# Mutations in a minibinder against an Hcp family effector

The target is an Hcp family type VI secretion system effector from Enterobacteriaceae.

Target sequence: MAYDIFLKIDGIDGESMDDKHKNEIEVLSWRWNIHQESTMHAGSGLGSGKVSVTNLEFEHYIDRASPNLFKYCSSGKHIPKSILVMRKAGGNPLEYLKYTFTDLIVAVVSPSGSKEGEIASRERVELSFSTVKQEYVVQNQQGGSGGTITAGYDFKANKEI

Starting minibinder sequence: GMEEVERLMDEVLRLAMPYVPEEYKEKPRRQFEELKKEFRKKVDQELIEYLEYLIRKLEEVVRAKAKDPEILRRFQRAAREALEELRRILRAQ

Folding the sequences together gives this model.
């Protein structure tokens, strides 16, 4: 099954021509990780309980976003918000997963090229962030929305949002 | 063969171009010409994936803006045939 992945970054335009995601970055792959140290010790001790989070990492083909990603990374410019959407492609498209990240910086820009020229050149980008809100749409048997489940966390304040 | 791939790629672009916003028209033309040049040298998986990516971008524009549903069907047929032929060439190498 094919998926569309769009990333909107405040202040940075990509080249999406999609009606609902115009000028967003078209993402090839993404990942991030959250990790809780296990501190299952009983008693009054202050265990960890602090969660650690990795940057949002994504890959895209080099496009008009690339010079701005470089510029923002070089200057440490603050980005208020970024939104990542996954959509099932096809006759019955569904945006089933949405992440809203806030308080971001472009932490890494890692372009790659080849002897074949710039055609199909990719870059890997990492965004640091303070908060994330996740929205997941449960698919019903007809392939449409069966309801939405949400969760969010503020890693800087170490609390649920 | 490659002559068929190039003919099909030209058809894909011709069908989509009326619906591409003016400011974006030059880039797909250049990208398709560069892809044809690279495919003439050697077909590889990375280049096929890039063509698939470009086709998906153009397909969404055609789907959104073409009033005649036959245009989208012709676009999809030409795209599928081009990619199938490229995959056949890749397997034969």

Every structure and every effect on binding described here comes from computation rather than experiment.

## Trial 1: L58W

The mutation L58W leaves predicted affinity about the same as that of the starting design. In the binder's third helix, L58 only grazes target M17, and the much larger tryptophan does no more. Binder K57 gains a hydrogen bond to the backbone of target E15, without evident benefit. The starting design remains the current lead.

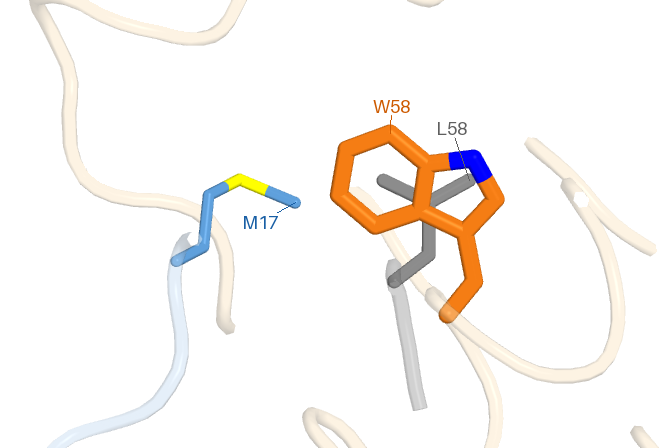
L58W beside target M17, with the old side chain in gray, the new one in orange and the target in blue. Dashes in these pictures mark polar contacts in a single prediction; some don't hold up in repeat predictions, and the text doesn't count them.

## Trial 2: Y53Q

With Y53Q, the design is expected to be a far weaker binder. Binder Y53, in helix 3, hydrogen-bonds to target E26 and rests against target Y61. Glutamine can form hydrogen bonds but has no ring, which suggests that aromatic packing matters here. The variant cannot be placed reliably on the target, so its contacts are unknown.

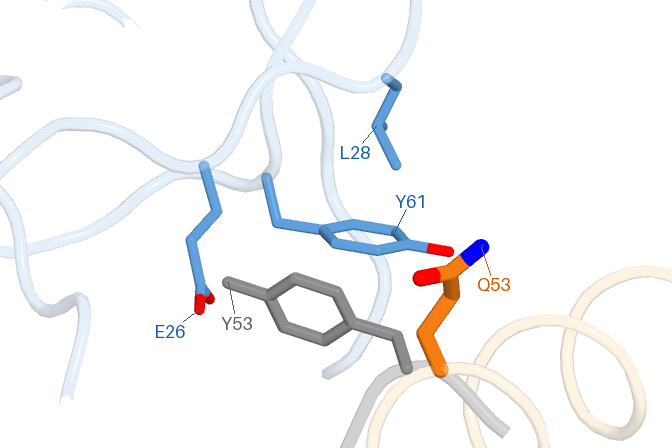
Y53Q with target E26, L28 and Y61.

## Trial 3: Y53H

Y53H makes little difference to predicted affinity and is not kept. Histidine gives up the hydrogen bond to target E26, but packs against both that residue and target Y61. Set beside the glutamine result, this suggests that a flat ring, even a small polar one, supplies much of what the site needs.

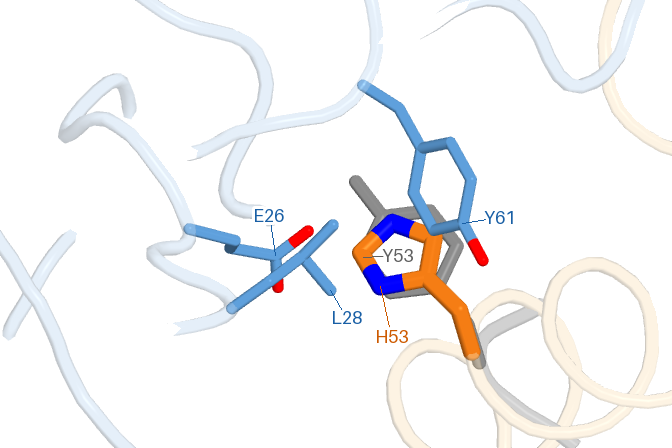
Target E26, L28 and Y61 around the Y53H mutation.

## Trial 4: Y50R

The Y50R variant is expected to bind about as well as the current lead, which stays in place. Binder Y50, in helix 3, lies against target Y61, I119 and A120. Arginine keeps the packing with Y61 and I119 and hydrogen-bonds to the I119 backbone.

The binder also shifts. Its R56 meets target A2, and its K57 and K65 form salt bridges with target D4 and D19, respectively. Binder E60 moves away from the like-charged target D18, while binder E49 loses its salt bridge to target R122 and binder K57 leaves target M17. These gains and losses may roughly cancel.

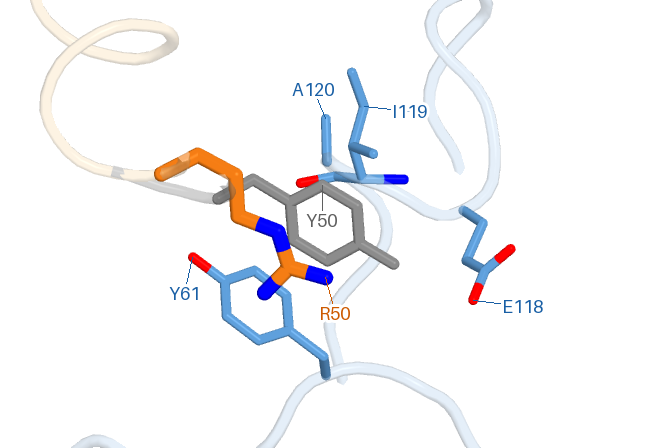
Y50R with target Y61, E118, I119 and A120.

## Trial 5: Y53V

Predicted affinity is far lower with Y53V. The tyrosine's contacts with target E26 and Y61 give way to a model with no dependable binding arrangement. Valine is short and branched, and probably cannot cover the surface that a ring spans, so hydrophobicity alone seems insufficient here.

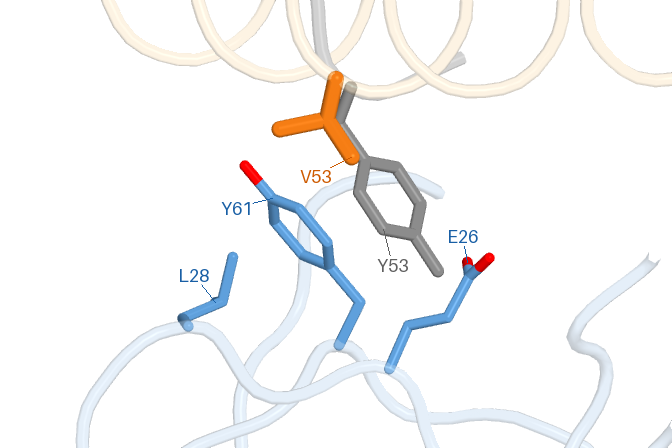
Y53V shown against target E26, L28 and Y61.

## Trial 6: Y50W

Y50W is expected to make the design a weaker binder. Whereas tyrosine fits against target Y61, I119 and A120, the placement of the tryptophan variant is too uncertain to yield contacts. Since the flexible arginine is tolerated, the difficulty may be the rigid bulk of the indole ring.

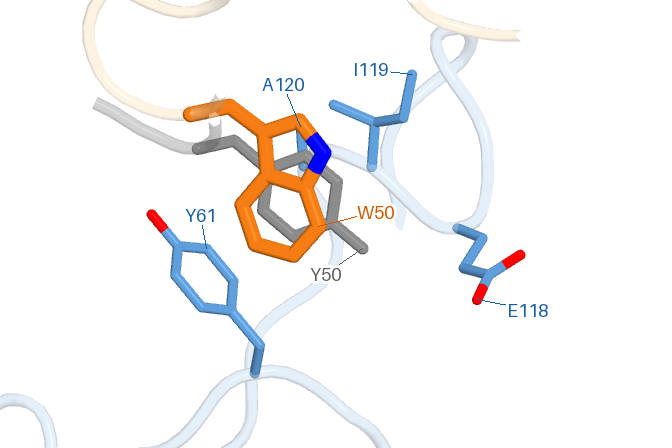
Y50W near target Y61, E118, I119 and A120.

## Trial 7: R56M

The mutation R56M lowers predicted affinity. Binder R56, in helix 3, only brushes target D4, and methionine finds no lasting contact at all. The binder shifts, and its K57 stops packing against target M17. A positive charge near the acidic D4 may help to orient the helix, although so slight a contact is thin evidence.

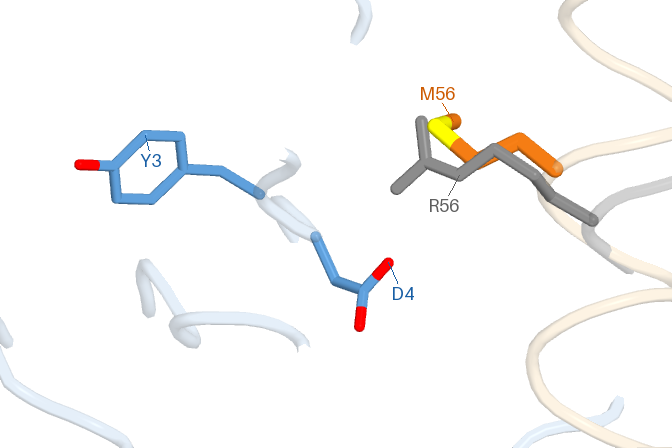
R56M with target Y3 and D4.

## Trial 8: K57N

With K57N, predicted affinity is essentially unchanged, and the lysine stays. In helix 3, binder K57 lies along target M17 and E26 and forms a salt bridge with the latter. The shorter asparagine replaces these contacts with a hydrogen bond to E26, so a neutral polar partner appears to serve that carboxylate about equally well.

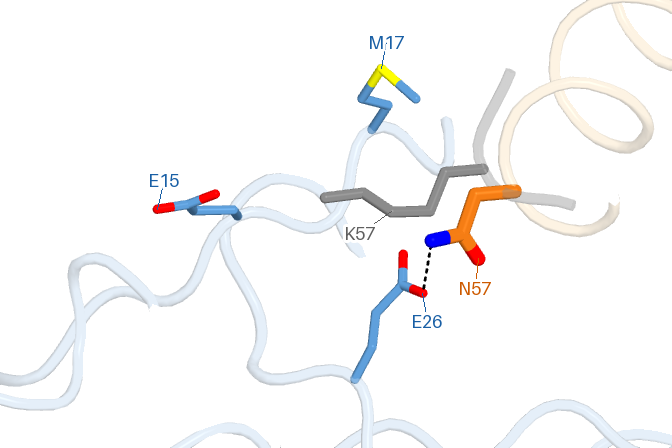
K57N beside target E15, M17 and E26.

## Trial 9: Y50I

Y50I brings no appreciable change in predicted affinity. Isoleucine retains the packing on target I119 and A120 but not on Y61. Binder Q31, L47 and R56 gain contact with target I119, E116 and A2, respectively. As with Y50R, binder E49, K57 and E60 disengage from target R122, M17 and D18. The interface seems able to compensate for a smaller side chain, and the starting design is still the current lead.

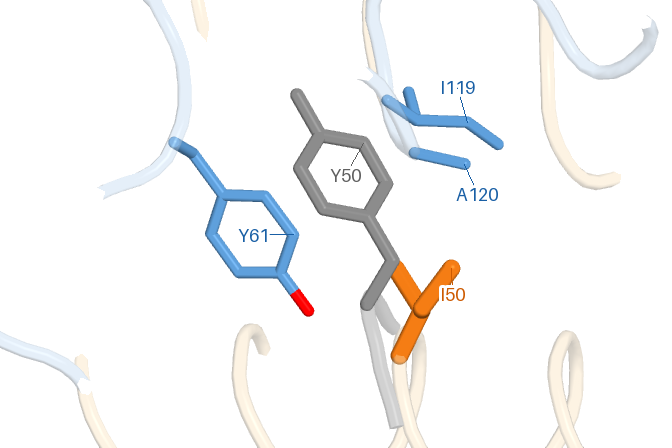
Y50I with target Y61, I119 and A120.

## Trial 10: Y53F

The Y53F variant is expected to be a far stronger binder and becomes the current lead. Removing the hydroxyl eliminates the hydrogen bond to target E26, and the ring now packs on E26 as well as target Y61. Binder K57 also gains a hydrogen bond to the backbone of target E15, but that bond appears with L58W too, to no advantage. More plausibly, the hydroxyl costs more in desolvation or fit than its hydrogen bond repays. The polarity of histidine could likewise explain why its ring brings no gain.

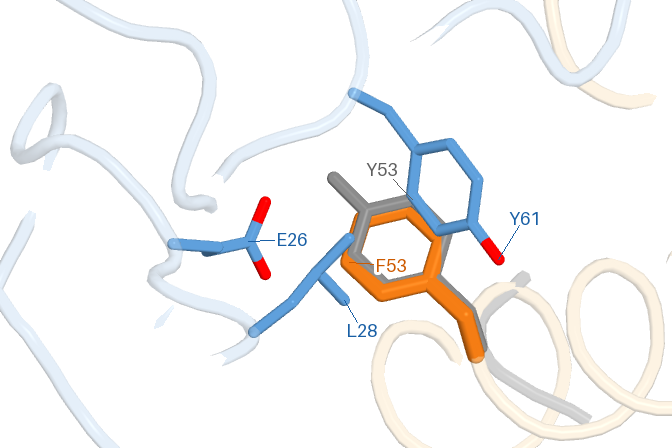
Y53F among target E26, L28 and Y61.

## Trial 11: P21W

Adding P21W to the Y53F design gives lower predicted affinity. Binder P21 sits in a loop at the edge of target M17. Tryptophan lies against target K22 instead, and binder K57 loses its hydrogen bond to the target E15 backbone. The new packing may not make up for disturbing a loop that proline helps to shape.

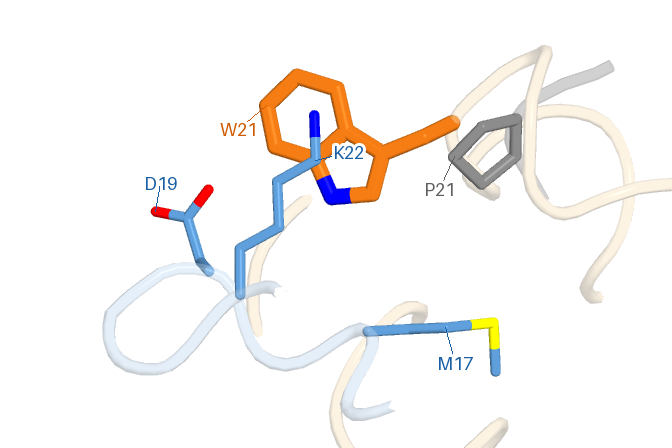
P21W with target M17, D19 and K22.

## Trial 12: E46N

E46N leaves predicted affinity level with that of the current lead and is not carried forward. Binder E46, in helix 3, sits near the similarly charged target E116. Asparagine removes that pairing and makes only glancing contact with target R122. The repulsion probably costs little, perhaps because solvent screens it.

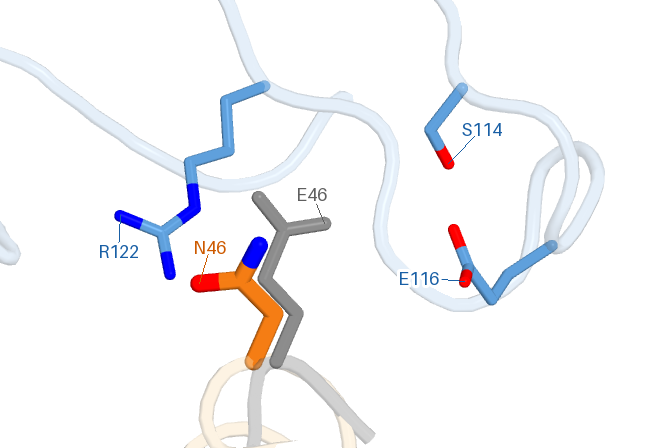
E46N near target S114, E116 and R122.

## Trial 13: Y50I

Made this time alongside F53, Y50I again has little effect on predicted affinity. In the current lead, binder Y50 contacts target Y61, I119 and A120 and hydrogen-bonds to the I119 backbone. Isoleucine preserves the packing without the bond, implying that neither the hydroxyl nor the ring is essential. Tyrosine is retained.

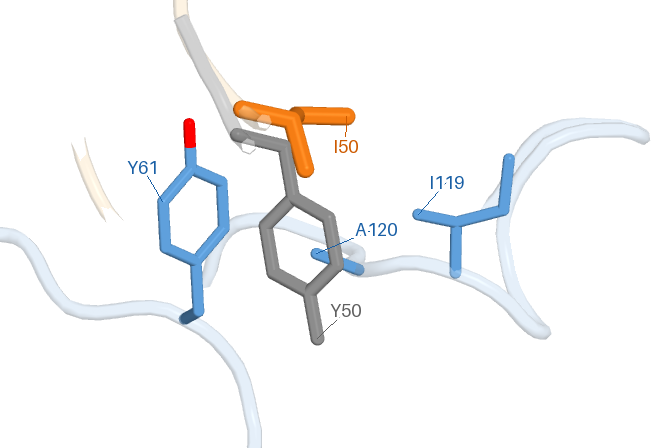
Target Y61, I119 and A120 around Y50I.

## Trial 14: V61L

Predicted affinity holds steady with V61L, which is set aside. Both side chains reach target M17 from helix 3. With leucine, binder P21 also packs on M17, while binder K57 trades its contacts with target M17 and E15 for a salt bridge to target D4. Binder Y50 loses its hydrogen bond to the target I119 backbone. The extra bulk appears simply to redistribute contacts.

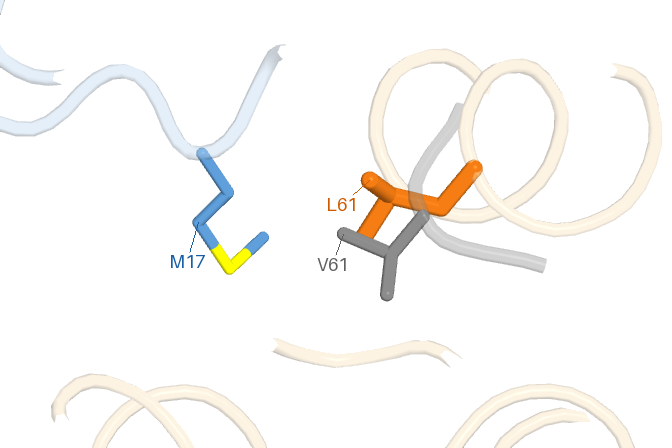
V61L beside target M17.

## Trial 15: E60R

Predicted affinity is higher with E60R, which joins Y53F in the current lead. Binder E60 places a negative charge from helix 3 near target D4 and D18. Arginine instead forms salt bridges with target D4 and E26 and packs against D4 and F6. It does approach the positive target R87, but exchanging repulsion for attraction in this acidic patch apparently outweighs that cost.

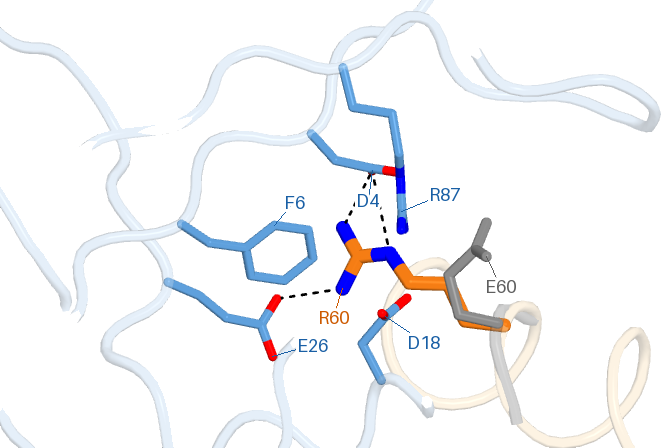
E60R with target D4, F6, D18, E26 and R87.

## Trial 16: R60F

R60F yields what is expected to be a weaker binder than the current lead. Phenylalanine keeps the packing on target D4 and F6 and adds target D18, but cannot form arginine's salt bridges. Binder F53 also loses a contact with target L28 that it has in the current lead. Packing alone therefore seems a poor substitute for complementary charge.

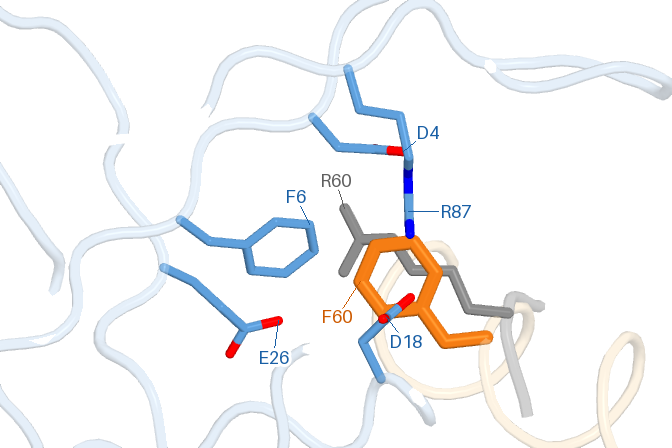
Target D4, F6, D18, E26 and R87 around R60F.

## Trial 17: F53R

With F53R, predicted affinity is much lower. Binder F53 spans target E26, L28 and Y61, whereas arginine contacts only L28. Binder Y50 loses its hydrogen bond to target I119 and its packing on target A120, and binder E46 replaces E49 as the partner of target R122. Binder R56 gains packing on target A2 and binder R60 a salt bridge to target D18, but these evidently do not offset the loss of the ring.

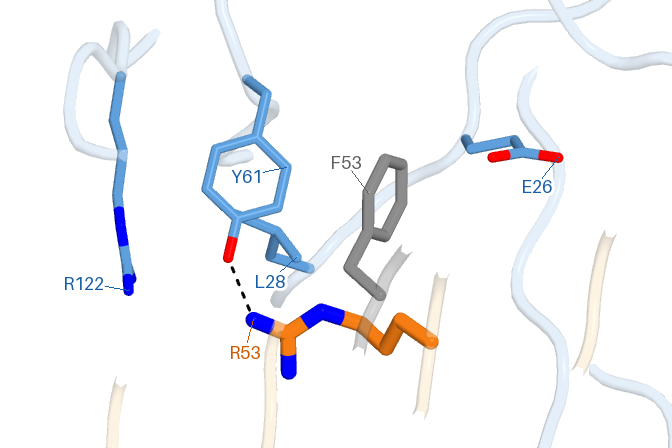
F53R with target E26, L28, Y61 and R122.

## Trial 18: K27L

The K27L variant is expected to be a stronger binder, and the mutation is kept. In helix 2, binder K27 both packs and forms a salt bridge with target E15, while leucine retains only the packing. Nearby, binder loop residue Y24 gains hydrogen bonds to target R64 and the G14 backbone, and settles against target K22. Binder Y50 loses its hydrogen bond to target I119, and binder K57 its salt bridge to target E26. The benefit may thus be indirect, with leucine allowing Y24 to seat more fully.

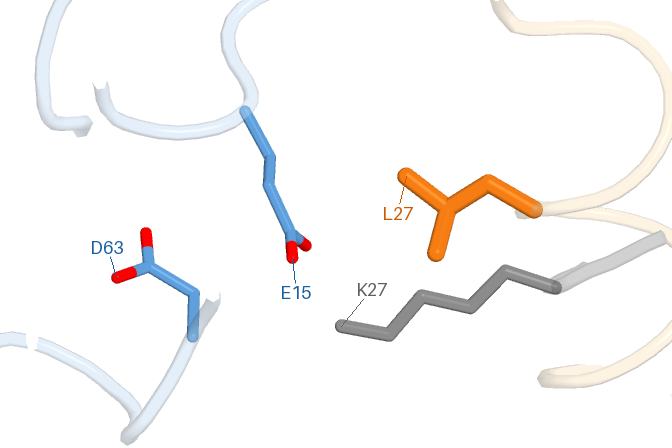
K27L beside target E15 and D63.

## Y53F/E60R/K27L and what the target wants

The best design overall carries Y53F/E60R/K27L. Its predicted affinity is far higher than that of the starting design, and its interface is modelled with confidence.

Final minibinder sequence: GMEEVERLMDEVLRLAMPYVPEEYKELPRRQFEELKKEFRKKVDQELIEYLEFLIRKLERVVRAKAKDPEILRRFQRAAREALEELRRILRAQ

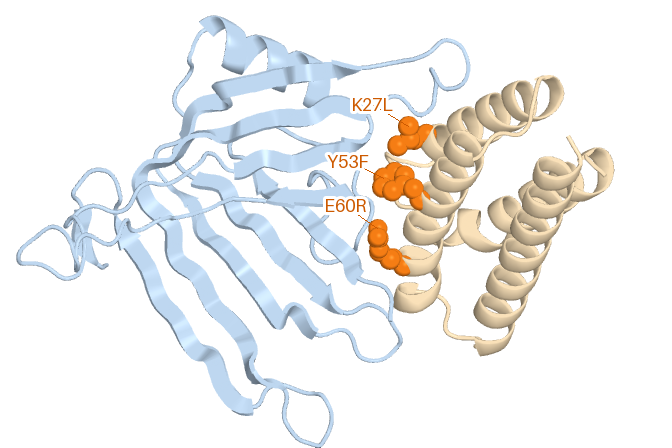
The final complex, with the target in pale blue, the binder in pale orange and the side chains of Y53F/E60R/K27L as orange spheres.

The predictions favor a binder whose third helix presents a nonpolar aromatic ring at position 53 to target E26, L28 and Y61. Phenylalanine fares best, tyrosine and histidine are serviceable, and glutamine, valine and arginine are strongly disfavored. Further along the helix, positive charge suits the acidic surface around target D4. Arginine is preferred to glutamate or phenylalanine at position 60 and to methionine at position 56, and both arginines pair with D4 in the final model.

The other main patch lies on the target loop containing E15, M17, K22 and N23, which binder P21, Y24, L27, K57 and V61 cover. Here the predictions favor leucine over lysine at position 27 and proline over tryptophan at position 21. Binder Y24 appears central from its contacts, although no trial mutates it.

Binder position 50 accepts tyrosine, isoleucine or arginine against target I119, but tryptophan is best avoided. The mutations tried at positions 46, 57, 58 and 61 are roughly neutral. Across the interface, a hydrogen bond or salt bridge is not always worth preserving, since both Y53F and K27L give one up and raise predicted affinity.